Nanobody variants against the Fe-S cluster assembly protein HesB from Chloroflexota

Target sequence: MSIEVTDNAKMELLKTLERLSLEDGQYLRLTTPPSWTGPGDFGIVLDTEQDFDTKIEFNEQVVLLINEQLLSQYEKVIFDFKETPEGLSFALDIY

Starting nanobody, numbered sequentially along the chain: QVQLQESGGGLVQAGGSLRLSCAASGRTFSIDSMAWFRQTPGKEREFVAAINRAGSFSLYADSVKGRLTISRGNAKNTVSLQMNVLKPDDTAVYYCAAGDDSSTKDYDYWGQGTQVTVSS

Predicted starting complex, target first:
Amino acid sequence: MSIEVTDNAKMELLKTLERLSLEDGQYLRLTTPPSWTGPGDFGIVLDTEQDFDTKIEFNEQVVLLINEQLLSQYEKVIFDFKETPEGLSFALDIY
Amino acid sequence: QVQLQESGGGLVQAGGSLRLSCAASGRTFSIDSMAWFRQTPGKEREFVAAINRAGSFSLYADSVKGRLTISRGNAKNTVSLQMNVLKPDDTAVYYCAAGDDSSTKDYDYWGQGTQVTVSS
């Protein structure tokens, strides 16, 4: 299993964190169904660190948590921030 | 200068729905991200939801995911919060916030708030 979080995605996540000014111990987390119950194929939520989280860093700051068990369903995944038919957005590409 | 005005608050029974709106006026071309926060007396202000300038990405507090939906109007100067399956714990003053595109930190503009009260 492998995941790539592109620099484009990391930069947008860092921008989001700077806006929110989260308290210590709060992070952004990538979720997919069935844990994600909102619109679309994935979501990003505020959460605290949990066991088996992979921490994605940018500029020495944790910008995203991804739980290892969530990604076990996929062979290769790319999380990017790019132009989509609905505009510039996060995209989760499964290969 | 940007001014934000919330509307749509009120009293609703548990399990009910409300839709909050926030309209921006003034130098609205400089508005970037918009968001909703809430606060109950004696507690710190709590993040609820945020949406980017394009309206293509939204983020939610874990406590509200699946029940609340943030959206942004066609001109990008209006943000709404659709609130479904409301609980007494959702009772709070809800504040609209907006960031200026010249700043990447915190939200620069805040509304005066609208009260939402959810009765059991």

Every structure and binding outcome here comes from computation, and none has been measured.

Variant 1 makes the CDR3 edits D100E and S103D in the starting nanobody, which serves as the first template. Asp100 and Ser103 both hydrogen bond through backbone to the target's helix residue Arg19. The pair is predicted to diminish binding. The model cannot place the variant reliably, so there are no contacts to explain why, and the template stands.

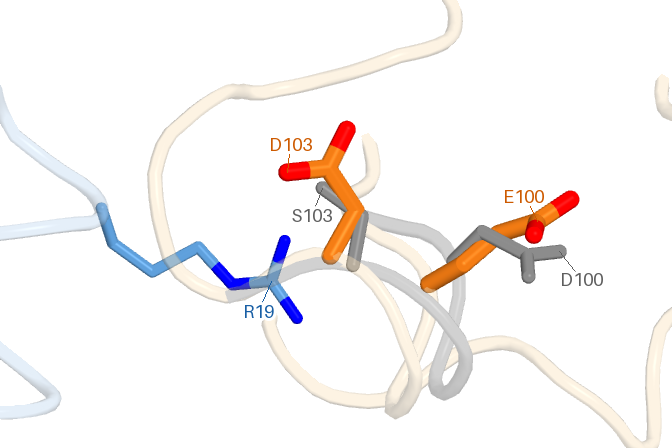
S103D and D100E near target Arg19, overlaid on the template's pose, with old side chains gray, new ones orange and target residues blue. Each close-up shows one of several predicted models, with close polar atoms joined by dashes; the discussion ignores those that don't recur across predictions.

Variant 2 carries S103K and D106S in CDR3. Ser103 bonds to target Arg19, while Asp106 hydrogen bonds to target Glu18, Arg19 and Ser21. Predicted binding is essentially unchanged. Both new residues keep a backbone hydrogen bond to Arg19, and although the Glu18 and Ser21 bonds go, binder Lys105 now rests against Glu18. These changes may offset each other. Neither edit is kept.

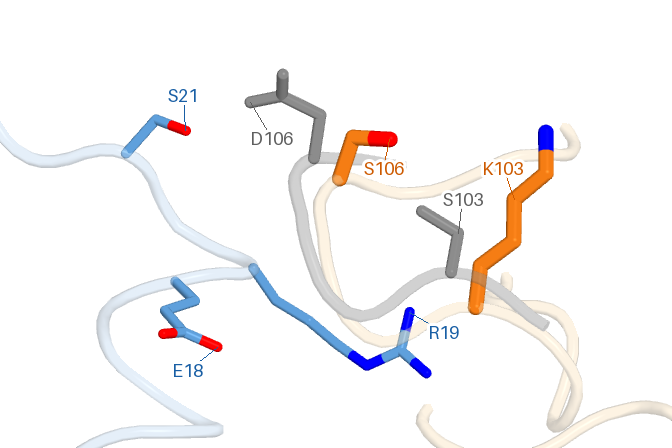
D106S and S103K with target Glu18, Arg19 and Ser21.

Variant 3 combines S33E in CDR1, S56N and S58A in CDR2, and G99V in CDR3. Ser33 and Gly99 only graze target Arg19, Ser56 bonds to the backbone of target Leu88, and Ser58 has no lasting partner. Together the edits are predicted to boost binding greatly, and this becomes the template. Glu33 forms a salt bridge with Arg19 as binder Asp32 loses its own. Ala58 lies against target Trp36 and Pro39 and makes a backbone hydrogen bond with the strand residue Ile44, while Asn56 and Val99 touch the target only lightly. The new charge pair and the strand pairing are plausible causes, though no edit is tested alone.

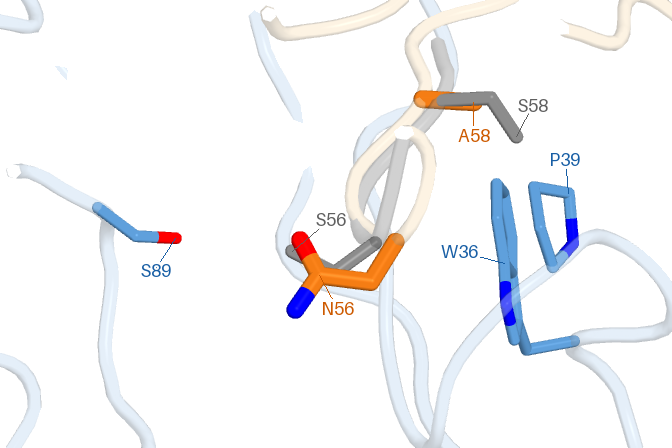
S56N and S58A with target Trp36, Pro39 and Ser89, the earlier binder overlaid on the variant's pose.

Variant 4 introduces F57L in CDR2 and D100L in CDR3. Phe57 covers target Phe42, Gly43, Ile44 and Phe90, and Asp100 by now has no stable contact. The model predicts a boost in binding, so both edits enter the template. The pose shifts: Leu57 contacts just Ile44, and binder Asn56 settles against Phe42 and adds a backbone bond to Ile44. Some contacts with target Trp36, Pro39 and Ser89 are lost, and binder Asp32 nears the like-charged target Glu12. The smaller side chain at 57 may let CDR2 pair more closely with the strand, although Leu100, which has no steady partner, could contribute indirectly.

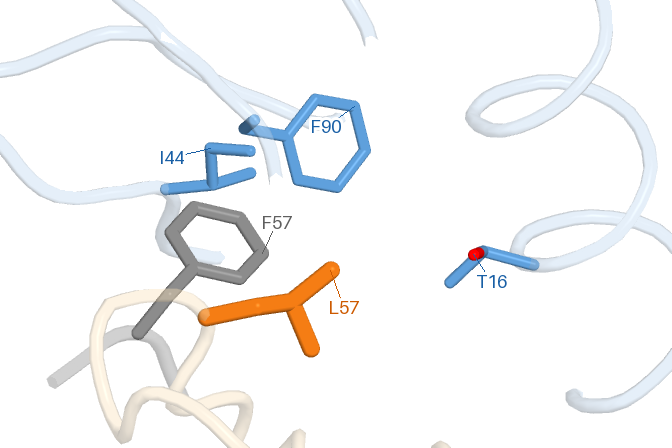
F57L with target Thr16, Ile44 and Phe90, the earlier binder overlaid on the variant's pose.

Variant 5 tries A58F in CDR2 and K105Y in CDR3. Ala58 touches target Trp36 and bonds to the Ile44 backbone, and Lys105 leans on target Glu18. The prediction for binding stays level, as does the template. Phe58 keeps both of alanine's interactions, and Tyr105 spreads over target Leu14, Lys15 and Glu18, but binder Leu57 loses Ile44. Wider coverage of the helix may be cancelled by looser packing at the strand.

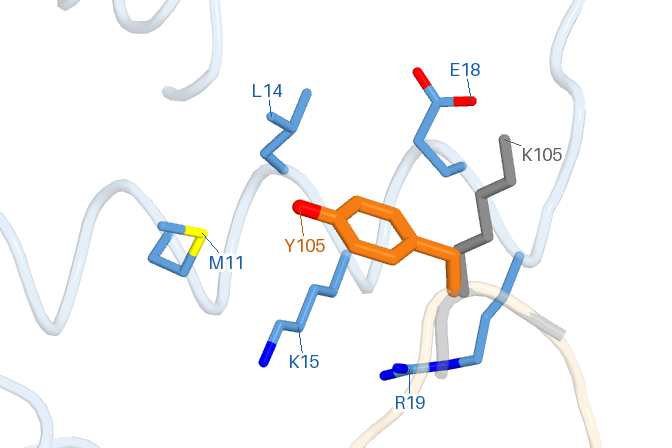
K105Y with target Met11, Leu14, Lys15, Glu18 and Arg19.

Variant 6 edits two CDR3 neighbors, D101N and S102P. Asp101 brushes target Leu88, and Ser102 has no regular contact. This pair is predicted to boost binding and is carried into the template. Asn101 now packs against Leu88, while Pro102 stays free of the target. A neutral amide probably sits more easily beside leucine than a carboxylate does, and proline may stiffen the loop, but the two effects cannot be separated.

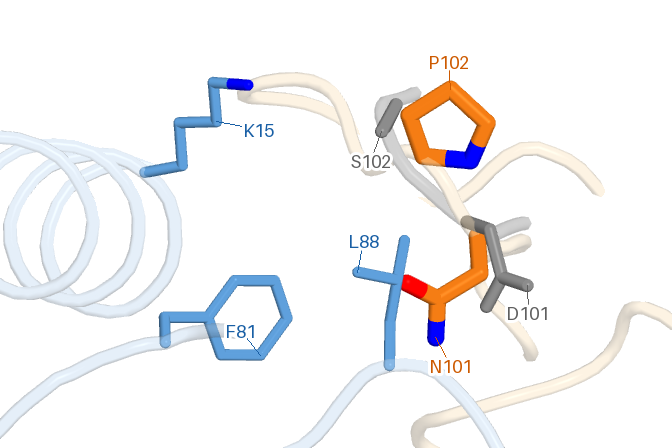
D101N and S102P with target Lys15, Phe81 and Leu88.

Variant 7 brings L57I in CDR2 together with V99E, N101A and D106Y in CDR3. Leu57, Val99 and Asn101 rest on target Ile44, Arg19 and Leu88 respectively, and Asp106 skims Arg19. The set is predicted to diminish binding and is dropped. Ile57 adds target Phe90, Glu99 touches Arg19 without forming a salt bridge, Tyr106 remains peripheral, and Ala101 loses Leu88. That lost contact, or an unpaired charge at 99, may account for the decline.

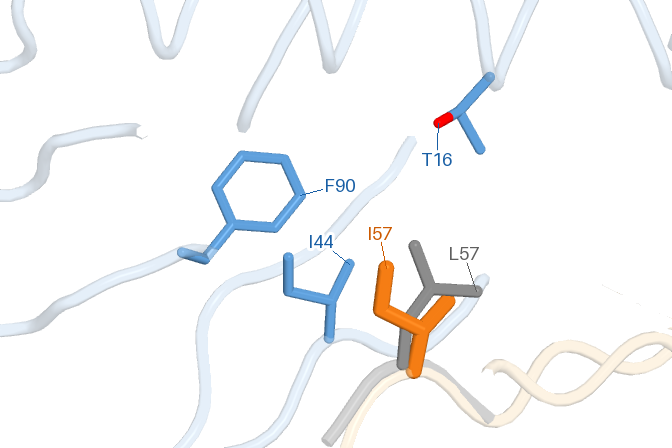
L57I with target Thr16, Ile44 and Phe90.

Variant 8 spans all three loops with E33N, L59T, T104D and Y107D. Glu33 holds the salt bridge to target Arg19, which Thr104 and Tyr107 also contact, and Leu59 fills a hydrophobic patch of target Leu28, Ile44, Val45 and Leu46. The edits are predicted to diminish binding sharply, and none is retained. The nanobody docks differently, with Asn33 at the target's Ile44 to Leu46 stretch, Thr59 by Ser21, Leu22 and Gln26, Asp104 near Leu88, and Asp107 out of contact. Removing the charge pair and the hydrophobic anchor at once probably undoes the original arrangement.

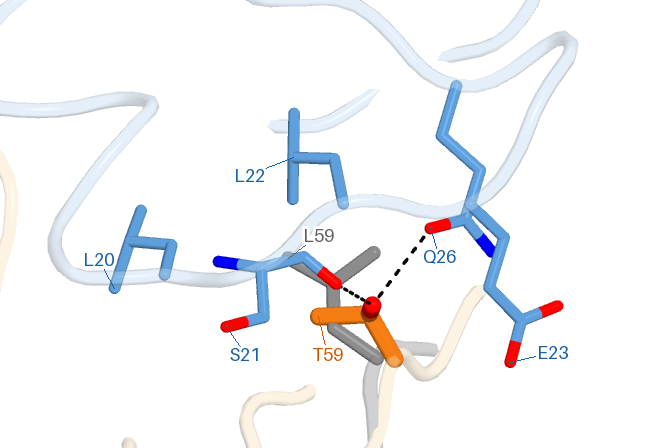
L59T with target Leu20, Ser21, Leu22, Glu23 and Gln26, the template overlaid on the variant's pose.

Variant 9 has N52K, G55V and A58L in CDR2, plus S103D in CDR3. Asn52 is in slight contact with target Phe90, and Gly55 with Trp36 and Pro39. Ala58 meets target Trp36 and Ile44, and Ser103 now hydrogen bonds to target Glu12 and Lys15. The combination is predicted to diminish binding, leaving the template in place. Lys52 and Asp103 make salt bridges with Glu12 and Lys15 respectively, Val55 reaches Pro39, and Leu58 keeps alanine's contacts. However, Lys52 also approaches target Arg19, and binder Glu33 approaches Glu12. On a helix with mixed charges, these repulsions may outweigh the new attractions.

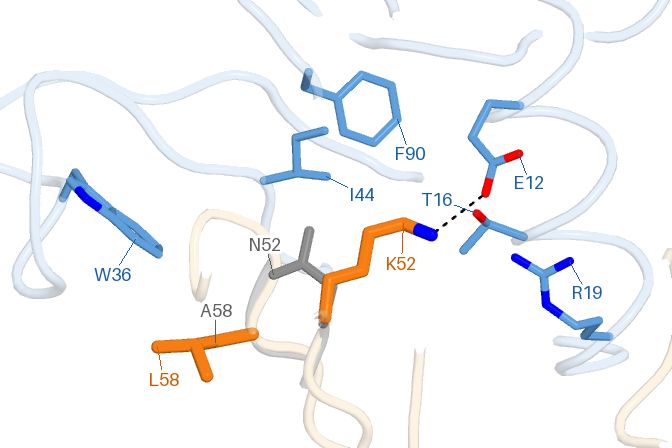
A58L and N52K with target Glu12, Thr16, Arg19, Trp36, Ile44 and Phe90.

Variant 10 pairs G55Y in CDR2 with Y107W in CDR3. Gly55 sits at the fringe of target Trp36 and Pro39, and Tyr107 lies on Arg19. A steep fall in binding is predicted, and the pair is discarded. No dependable pose emerges. Either larger ring could crowd the interface, but there are no contacts to confirm this.

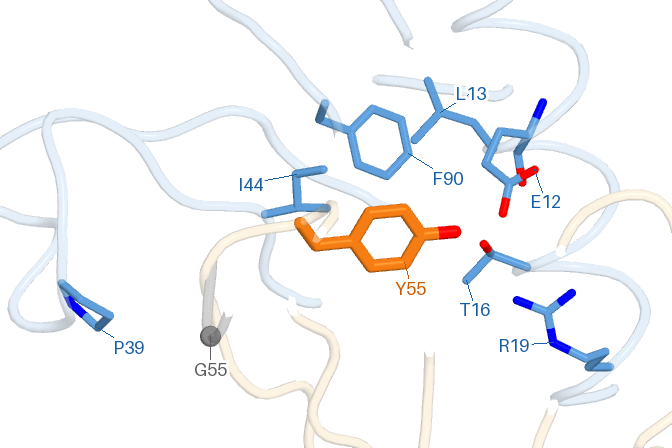
G55Y overlaid on the template's pose, with target Glu12, Thr16, Arg19, Pro39, Ile44 and Phe90.

Variant 11 restores three starting residues through N56S, L57F and N101D, and adds Y107I. In CDR2, Asn56 contacts target Phe42 and Ile44, and Leu57 contacts Ile44. In CDR3, Asn101 touches target Leu88 and Tyr107 touches Arg19. These edits are predicted to diminish binding strongly, so the template holds. The docking is too uncertain to interpret, though the result is consistent with undoing parts of three earlier gains.

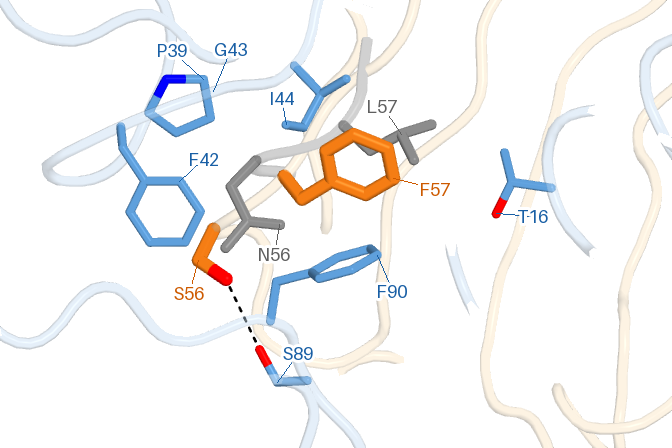
N56S and L57F with target Pro39, Phe42, Gly43, Ile44, Ser89 and Phe90.

Variant 12 alters CDR2 with G55P and A58G. Gly55 lightly meets target Trp36 and Pro39, while Ala58 supplies Trp36 packing and a backbone bond to Ile44. Binding is predicted to diminish greatly, and both edits are set aside. The model finds no settled arrangement. Proline restricts the backbone and glycine loosens it, so either might disturb the CDR2 shape that pairs with the target strand.

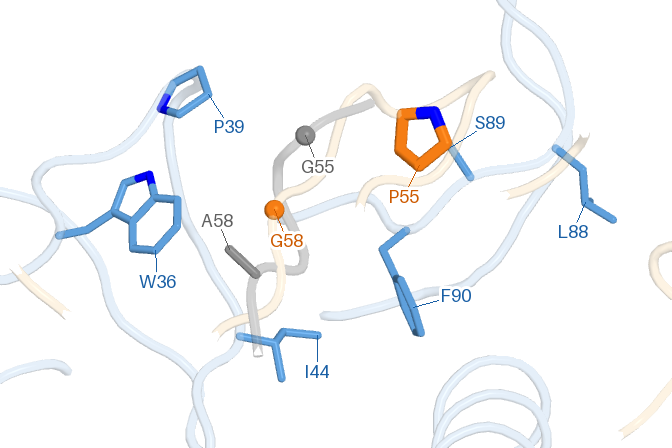
A58G and G55P with target Trp36, Pro39, Ile44, Leu88, Ser89 and Phe90.

Variant 13 makes the CDR3 edits N101K and Y107I, where Asn101 packs against target Leu88 and Tyr107 against Arg19. Predicted binding holds steady, and the template is unchanged. Lys101 preserves the Leu88 packing and adds a bond to its backbone, and Ile107 still covers Arg19. An aromatic ring at 107 therefore seems dispensable, which points toward the three reversions as the trouble in variant 11.

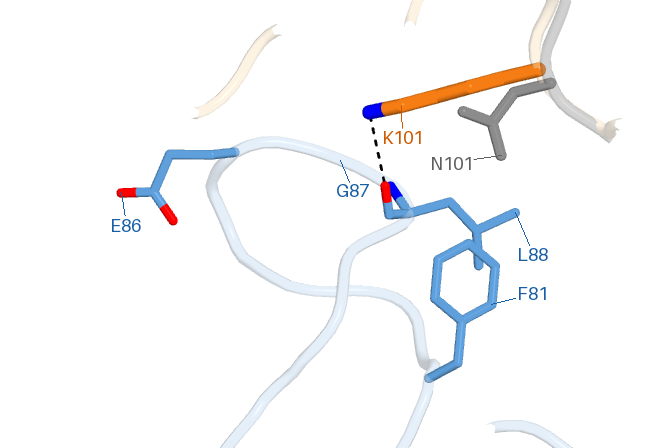
N101K with target Phe81, Glu86, Gly87 and Leu88.

Variant 14 consists of G55N in CDR2 and V99Q in CDR3. Gly55 borders target Trp36 and Pro39, and Val99 presses on Arg19. The two are predicted to diminish binding by a wide margin and are not adopted. Without a trustworthy pose, the cause is open. CDR2 may need glycine's backbone freedom, or a polar residue at 99 may suit the hydrocarbon stem of Arg19 less well than valine.

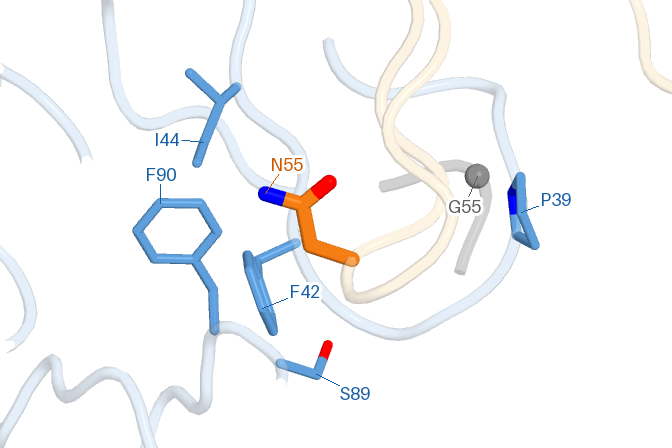
G55N overlaid on the template's pose, with target Pro39, Phe42, Ile44, Ser89 and Phe90.

Variant 15 tests L59Y in CDR2 and K105R in CDR3. Leu59 nestles among target Leu28, Ile44, Val45 and Leu46, and Lys105 lies along target Glu18. The edits are predicted to diminish binding severely, and the template remains. Arg105 keeps Glu18, but Tyr59 trades Leu28 and Val45 for target Thr16 and Leu20. Binder Ala58 loses both Trp36 and its backbone bond to Ile44. The likely explanation is that tyrosine fits the patch poorly and pries its neighbor off the strand.

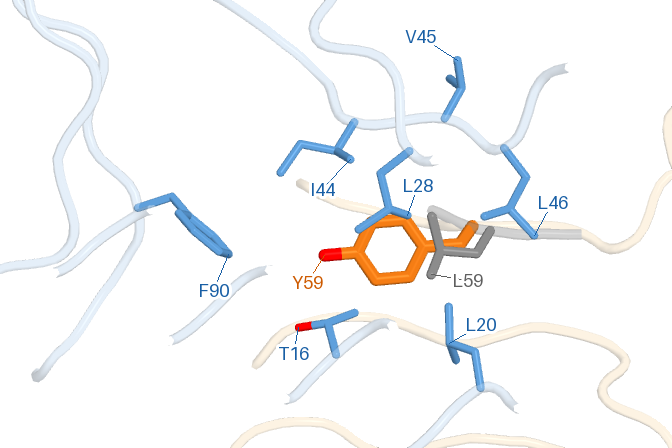
L59Y with target Thr16, Leu20, Leu28, Ile44, Val45, Leu46 and Phe90.

Variant 16 places L57I and A58T side by side in CDR2. Both old residues engage target Ile44, and Ala58 also touches Trp36. No appreciable change in binding is predicted, so the edits are not carried forward. Ile57 gains target Phe90, while Thr58 gives up Trp36 but keeps the backbone bond. That bond appears to matter more than the side chain at 58. The tolerance of Ile57 also suggests that the CDR3 edits caused the decline in variant 7.

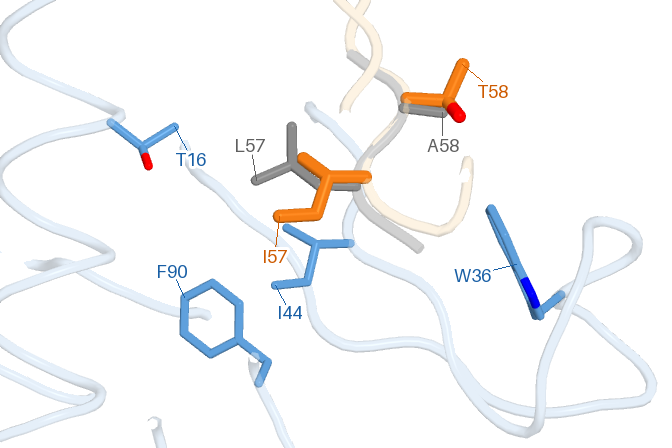
A58T and L57I with target Thr16, Trp36, Ile44 and Phe90.

Variant 17 introduces L57R in CDR2 and N101R in CDR3, at residues that rest on target Ile44 and Leu88 respectively. The arginines are predicted to diminish binding markedly and are rejected. Arg101 retains Leu88, but Arg57 moves from Ile44 to target Phe42. Binder Asn56 loses Phe42 and its backbone bond to Ile44, and Ala58 loses Trp36. Since lysine is tolerated at 101, the long charged side chain on the hydrophobic surface at 57 is the likelier cause.

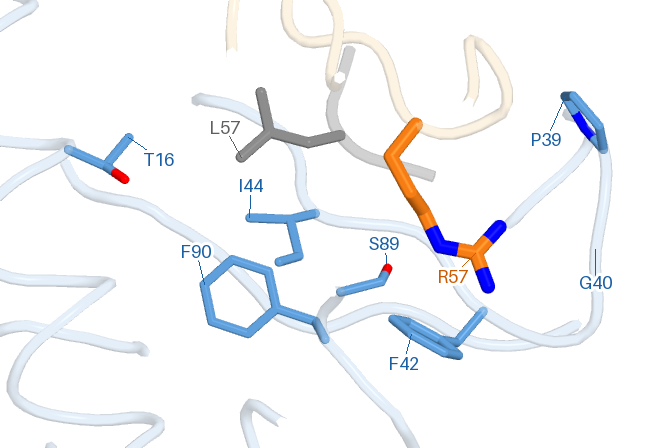
L57R with target Thr16, Pro39, Gly40, Phe42, Ile44, Ser89 and Phe90.

Variant 18 combines D32T in CDR1, L57S and L59F in CDR2, and S103L in CDR3. Asp32 sits near the like-charged target Glu12, the two leucines cover the target strand around Ile44, and Ser103 bonds to target Glu12 and Lys15. The set is predicted to diminish binding heavily and is left behind. No credible pose is obtained. Any relief of repulsion at 32 is probably outweighed by replacing both leucines and the hydrogen-bonding serine.

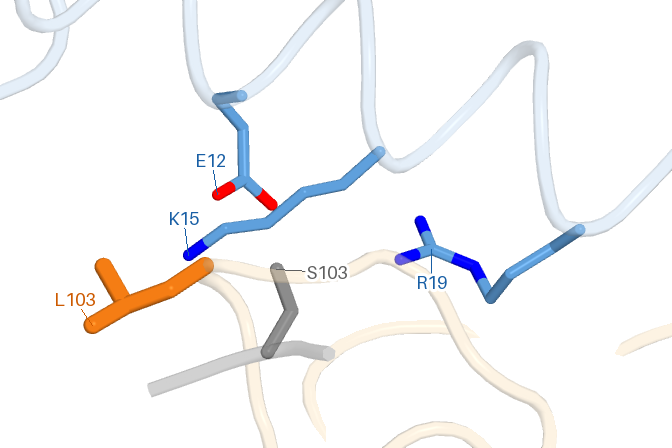
S103L overlaid on the template's pose, with target Glu12, Lys15 and Arg19.

The best design overall is variant 6, which carries S33E, S56N, F57L, S58A, G99V, D100L, D101N and S102P. Its interface is modelled with confidence, and these edits are predicted to boost binding greatly over the starting nanobody.

Final sequence: QVQLQESGGGLVQAGGSLRLSCAASGRTFSIDEMAWFRQTPGKEREFVAAINRAGNLALYADSVKGRLTISRGNAKNTVSLQMNVLKPDDTAVYYCAAVLNPSTKDYDYWGQGTQVTVSS

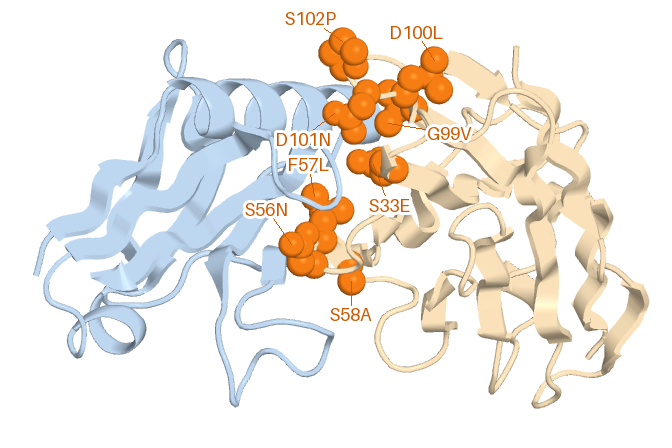
The whole final complex, with the target pale blue, the binder pale orange and side chains that differ from the start as orange spheres.

Against HesB, the predictions favor a CDR2 that pairs with the target strand at Ile44 through the backbones of binder residues 56 and 58. They favor Asn at 56, Leu or Ile at 57, and Leu at 59, with framework Phe47 covering target Leu20 and Leu46. Position 58 accepts Ala, Thr or Phe with the backbone bond intact.

At the target helix, the predictions favor Glu33 for a salt bridge to Arg19, with Val99 and Tyr or Ile at 107 packed against that arginine and Thr104 bonded to it through backbone. Binder Ser103 supplies hydrogen bonds to target Glu12 and Lys15, and Asn or Lys at 101 covers target Leu88.

The predictions argue against replacing binder Gly55 or Leu59, putting Arg or Ser at 57, polar residues at 99 or Asp at 103, and adding charges that land beside like charges on the helix. Every variant changes several residues, so these preferences are inferences from combinations.